The target is cgi121, a subunit of the EKC/KEOPS complex from Schizosaccharomyces pombe: MILPLFPETQVHVFVYENVSNCAAIHEQLISQNPIYDYAFLDAATILYKKQVYSAIIRALEDRRDEQMKTKTIHSEVILSLSPKTEISSAFRQFSMTKKSKNIVVVKIDSKLTEEEEFERLDKLVEGNRVEFSDEELQKLIDFKVLKKNYKLDPSTLENPLASILSSIALRGYS

The starting binder is a nanobody: QVQLVESGGGLVQAGGSLRLSCAASGRTFSDYTMAWFRRAPGKEREFVAAITWSGDSTFYTDSVKGRFTISRDHAKNTVSLQMNSLRPEDTAVYYCAAETYDFGTPSEYDYWGQGTRVTVSA

The site is largely helical. Target residues His26 to Asp37 meet the binder's CDR3, CDR2 and framework. CDR3 also reaches target Phe40, Lys71 to Ser75, and Phe91, while CDR1 and CDR2 face target Arg92 and Lys98. Numbering runs sequentially along each chain, not by an antibody scheme. All structures and rankings here are computed predictions, not laboratory measurements.

Q: What does W53P/T100S do? Binder Trp53 in CDR2 rests against target Arg92, and binder Thr100 in CDR3 grazes target Ser88.

A: The variant ranks about level with the start and is not kept. Pro53 has no lasting contact, and Ser100 still grazes target Ser88. The tryptophan's packing appears dispensable here.

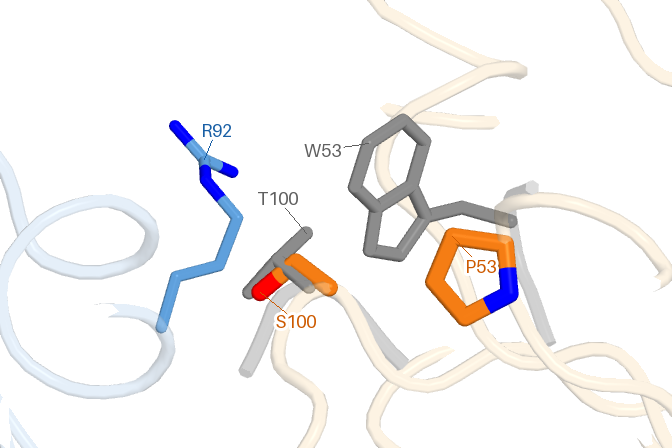
W53P/T100S beside target Arg92, with old side chains gray, new ones orange and target residues blue. Each close-up shows one of several predicted models, with close polar atoms joined by dashes; only those that persist from model to model count as bonds in the text.

Q: How does T100S/G104S fare? In CDR3, binder Gly104 forms a backbone-to-backbone hydrogen bond with target Phe40.

A: It ranks far lower than the start, and the binder cannot be placed reliably. Since T100S was tolerated before, suspicion falls on Ser104: this backbone pairing may need glycine's small size or flexibility.

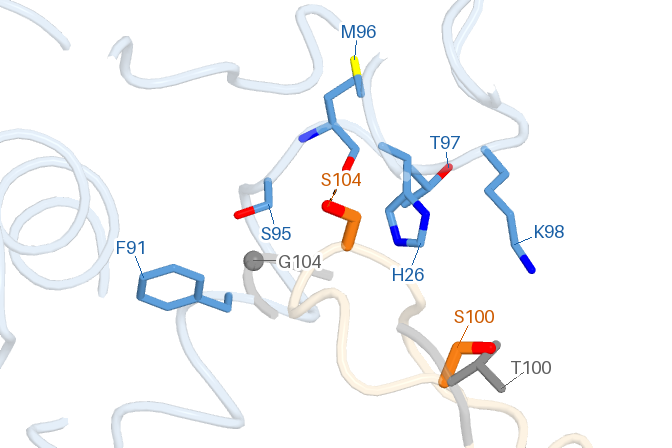
T100S/G104S, with the old binder overlaid on the new pose, near target His26, Phe91 and Ser95 to Lys98.

Q: And D56G/T100S? Binder Asp56 in CDR2 only brushes target Lys98.

A: This too ranks far below the start, with no dependable pose. So faint a contact hardly explains the drop, though glycine may loosen CDR2 or remove a useful charge.

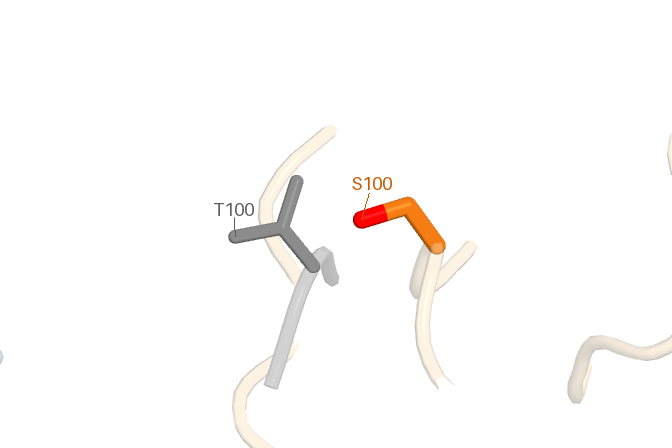
The T100S substitution, with no target residue near enough to draw.

Q: What about T100S/S107L? Binder Ser107 in CDR3 lies against target Ile30 and makes backbone hydrogen bonds to target Leu29 and Gln32.

A: The pair ranks far lower than the start. Its placement is uncertain, but leucine may be too long for a position held so close to the target.

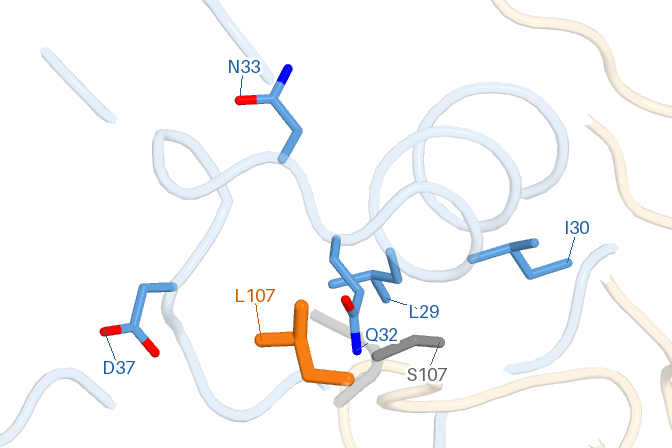
S107L among target Leu29, Ile30, Gln32, Asn33 and Asp37.

Q: Binder Thr33 in CDR1 just reaches target Ile30. What follows from T33L/T100S?

A: The variant falls far below the start and yields no trustworthy complex. A larger side chain at 33 may crowd the neighbouring binder loops.

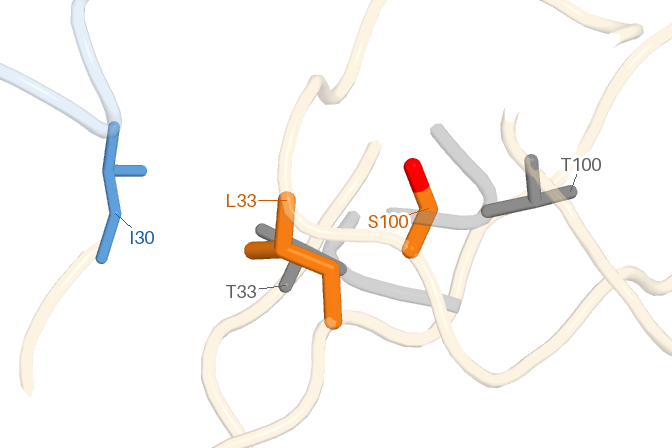
T33L/T100S with target Ile30.

Q: Binder Pro106 in CDR3 sits against target Leu29, Tyr36 and Asp37. How does T100S/P106L compare?

A: It ranks higher than the start and becomes the best design so far. Leu106 keeps those partners and adds target Gln32, while binder Ser57 and Thr105 gain packing with target Lys98 and Ile78, respectively. Leucine may fill this patch more fully, although neither substitution is tested alone.

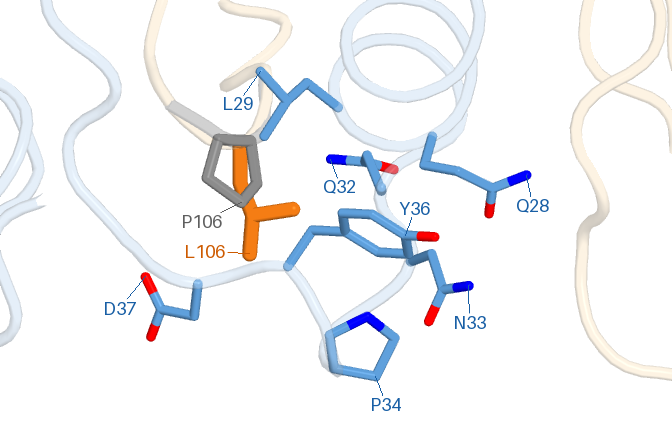
P106L among target Leu29, Gln32, Tyr36 and Asp37.

Q: What does S100L/L106P do to this new design? Binder Ser100 skims target Ser88, and binder Leu106 covers the patch just described.

A: The variant ranks lower. Pro106 loses target Gln32, and Leu100 still only skims target Ser88. The lost packing may matter, but so may the extra bulk at 100.

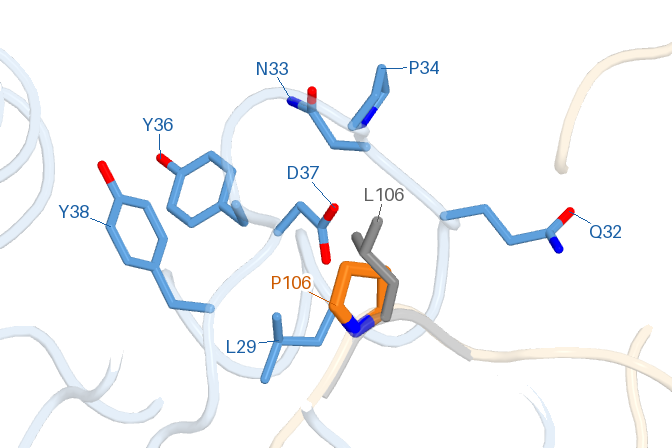
L106P beside target Leu29, Gln32 and Tyr36 to Tyr38.

Q: Suppose the return to proline comes as A50Y/L106P. Binder Ala50 in CDR2 touches target Ile30, so what happens with tyrosine there?

A: The result ranks far lower than the best design so far, without a reliable pose. An aromatic ring probably lacks room where a methyl group already meets the target.

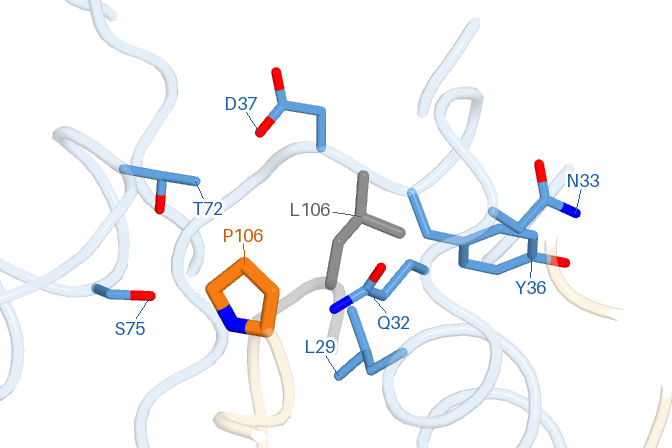
L106P with target Leu29, Gln32, Tyr36, Asp37, Thr72 and Ser75.

Q: How about F59W/L106P? Binder Phe59 in CDR2 lies across target His26, Glu27 and Ile30.

A: This variant also ranks far lower, and its position on the target is unresolved. Tryptophan may be too wide to sit against this helix, though its effect is mixed with that of Pro106.

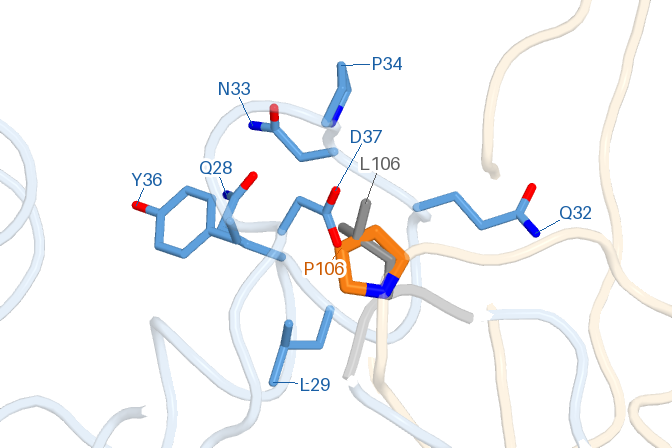
L106P near target Gln28, Leu29, Gln32, Tyr36 and Asp37.

Q: What comes of S57D/L106P/S107T? Binder Ser57 in CDR2 touches and hydrogen-bonds to target Lys98, while binder Leu106 and Ser107 both meet target Leu29 and Gln32.

A: It ranks far lower, so the T100S/P106L design stays. With no credible pose, contacts cannot show which substitution is responsible.

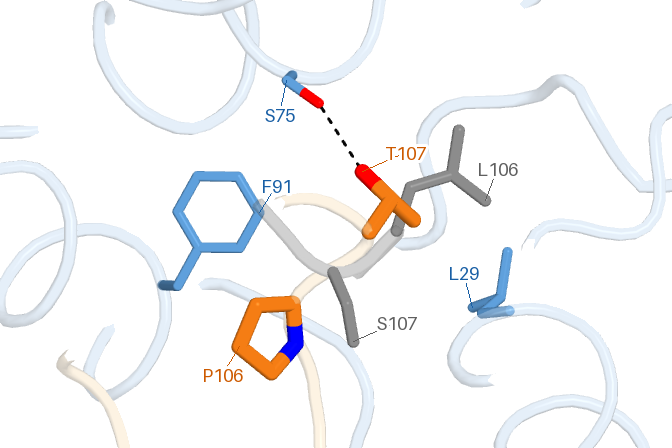
L106P/S107T, with the old binder overlaid on the new pose, near target Leu29, Ser75 and Phe91.

Q: And S57D/F103M/S107V? Besides the same two serines, this replaces binder Phe103 in CDR3, which contacts target His26, Met96 and Thr97 and has a backbone hydrogen bond to target Ser95.

A: This combination ranks higher and is carried forward. Asp57 forms a salt bridge with target Lys98. Val107 keeps the backbone bonds and packs against target Leu29 as well as Ile30, while Met103 touches only target Ser95. Charge pairing and a compact hydrophobic group plausibly outweigh the reduced packing at 103. Asp57 was also in the previous variant, so it is no guarantee by itself.

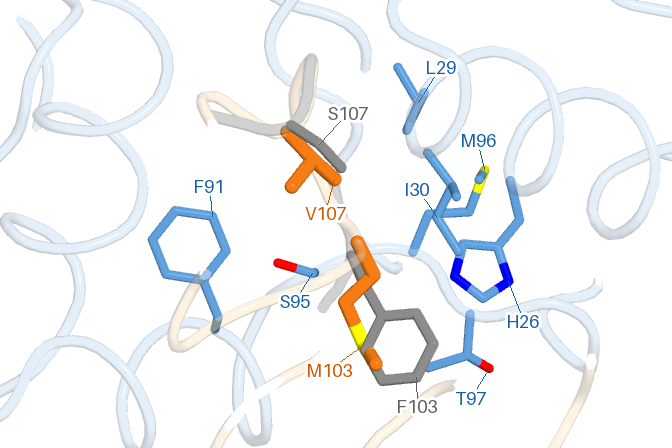
F103M/S107V with target His26, Leu29, Ile30 and Ser95 to Thr97.

Q: What is the effect of R27F/S30E/S54E/E99A/L106P? Binder Arg27 and Ser30 in CDR1, Ser54 in CDR2 and Glu99 in CDR3 have no persistent target contact, whereas Leu106 occupies its usual patch.

A: The variant ranks higher, and all five substitutions are kept. The first four positions still make no stable contact, and Pro106 gives up target Gln32. Binder Lys65 regains a salt bridge with target Glu27, while binder Asp110 loses packing against target Lys71. These contacts do not readily explain the gain, which might reflect loop shape or overall charge. Leucine at 106 is evidently not required.

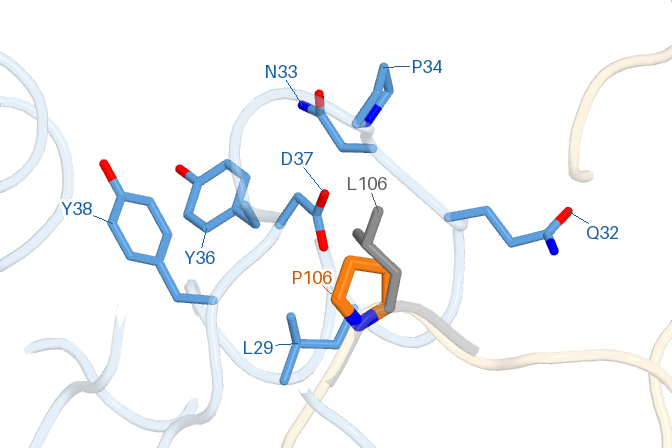
L106P against target Leu29, Gln32, Tyr36 and Asp37.

Q: Binder Trp53 leans on target Arg92, and binder Met103 on target Ser95. Where does W53Y/M103W land?

A: It ranks higher and becomes the best design so far. Tyr53 stays against target Arg92. Trp103 spans target Cys22, His26, Met96, Thr97 and Lys98, and hydrogen-bonds to that histidine. Binder Asp31 and Ser100 also gain backbone hydrogen bonds to target Arg92. The broad indole ring likely helps by bridging a helix and a loop, though Tyr53 may contribute.

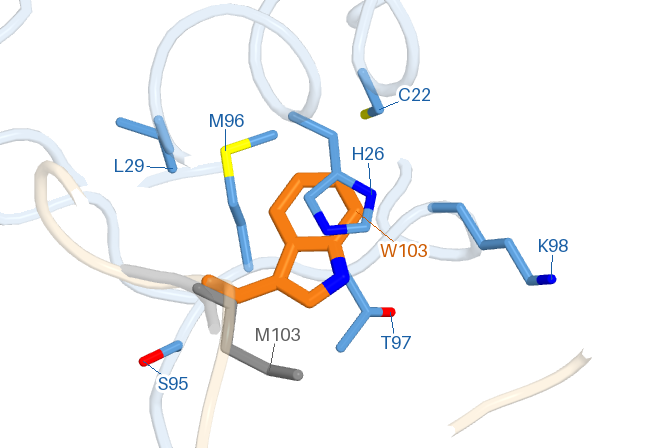
M103W among target Cys22, His26 and Ser95 to Lys98.

Q: What does D31W do alone? Binder Asp31 in CDR1 now has that backbone hydrogen bond to target Arg92.

A: It ranks far lower. Trp31 finds no steady partner, binder Ser100 loses its bond to target Arg92, and target Lys98 pairs with binder Glu54 and Asp56 instead of Asp57. The bulky ring seems to shift this side of the interface.

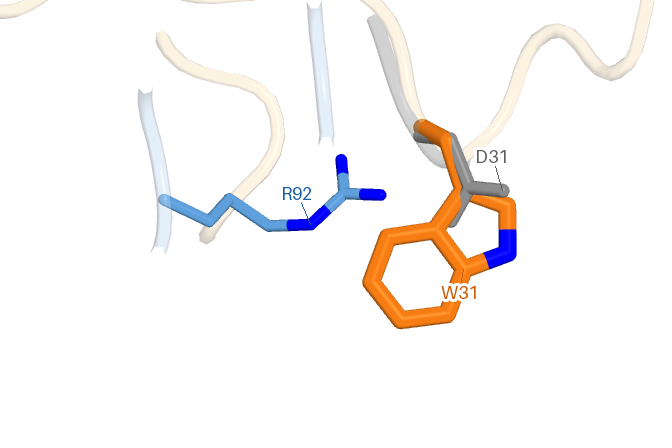
D31W beside target Arg92.

Q: And E30S/D31E, which lengthens the same aspartate and replaces binder Glu30, a residue with no regular target partner?

A: The ranking is essentially unchanged, and the variant is not adopted. Glu31 keeps the backbone bond to target Arg92, and Ser30 stays out of steady contact. Either acidic side chain appears to suit position 31.

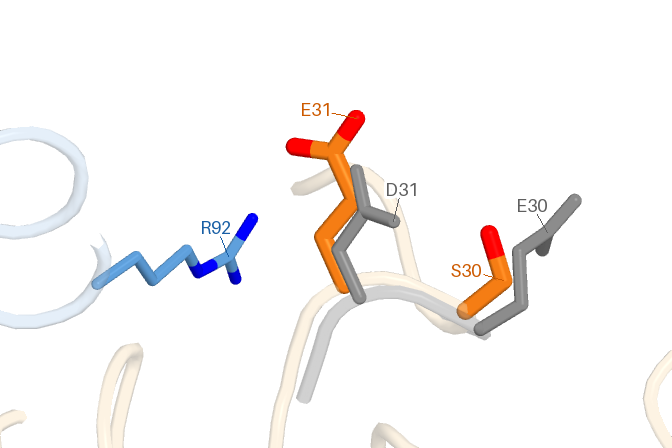
E30S/D31E beside target Arg92.

Q: How does E30S/T33S/W103M fare? Binder Glu30 and Thr33 make no lasting contact in this design, while Trp103 bridges target His26 and the loop around target Thr97.

A: It ranks lower than the best design so far. Met103 reaches only target Ser95, Ser30 grazes target Arg92, and Ser33 remains unengaged. Binder Phe37 and Phe47 also lose packing with target Gln32 and Ile30, respectively. Removing the indole is the likeliest cause, but it is not isolated here.

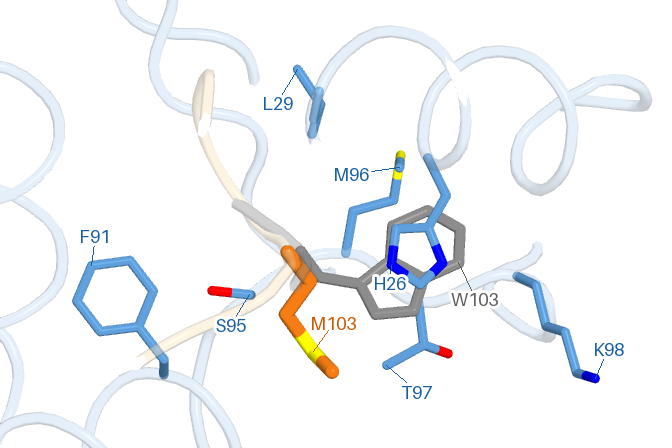
W103M with target His26, Phe91 and Ser95 to Lys98.

Q: What if that bridging tryptophan is the only residue changed, as in W103L?

A: The variant ranks lower. Leu103 touches target His26, Ser95 and Thr97, but misses target Cys22, Met96 and Lys98 and makes no hydrogen bond to the histidine. This single substitution shows that tryptophan is preferred to leucine, probably for its reach and hydrogen bonding.

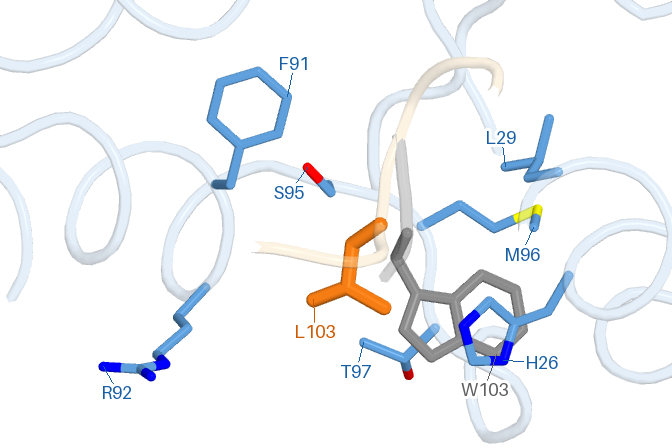
W103L with target His26, Arg92 and Ser95 to Thr97.

The best design overall is the one produced by W53Y/M103W. It ranks far higher than the start, has a confidently predicted interface, and carries R27F/S30E/W53Y/S54E/S57D/E99A/T100S/F103W/S107V.

Its sequence is: QVQLVESGGGLVQAGGSLRLSCAASGFTFEDYTMAWFRRAPGKEREFVAAITYEGDDTFYTDSVKGRFTISRDHAKNTVSLQMNSLRPEDTAVYYCAAASYDWGTPVEYDYWGQGTRVTVSA

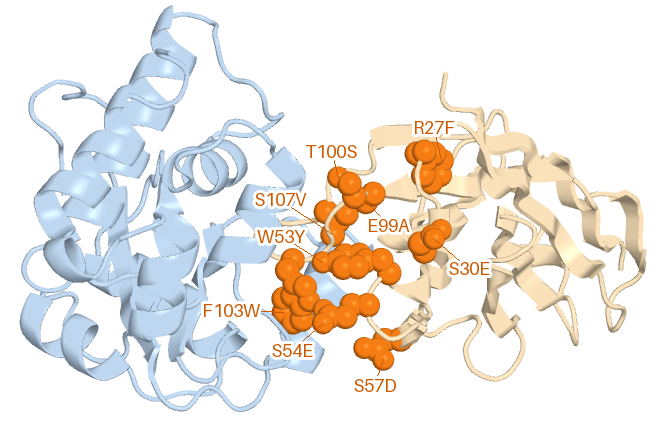
The final complex, with the target pale blue, the binder pale orange and side chains that differ from the start as orange spheres.

Against this target, the predictions favor an interface carried by CDR3. They favor tryptophan at binder position 103, between target His26 and the Met96 to Lys98 loop, and glycine at 104 for backbone pairing with target Phe40. Proline or leucine can serve at 106, and compact valine at 107 fits against target Leu29 and Ile30. Binder Tyr101 covers target Ile87 and Phe91, while binder Phe47 and Phe59 meet target Ile30. At the edge, the favored design has an acidic residue at 31 near target Arg92 and aspartate at 57 facing target Lys98.

The main thing to avoid is bulk where the modelled fit seems to leave little room. Tryptophan at binder position 31 is the clearest case. Binder Leu33, Tyr50, Trp59, Ser104 and Leu107, along with Gly56, also appear in variants that rank far lower, though each comes with another substitution.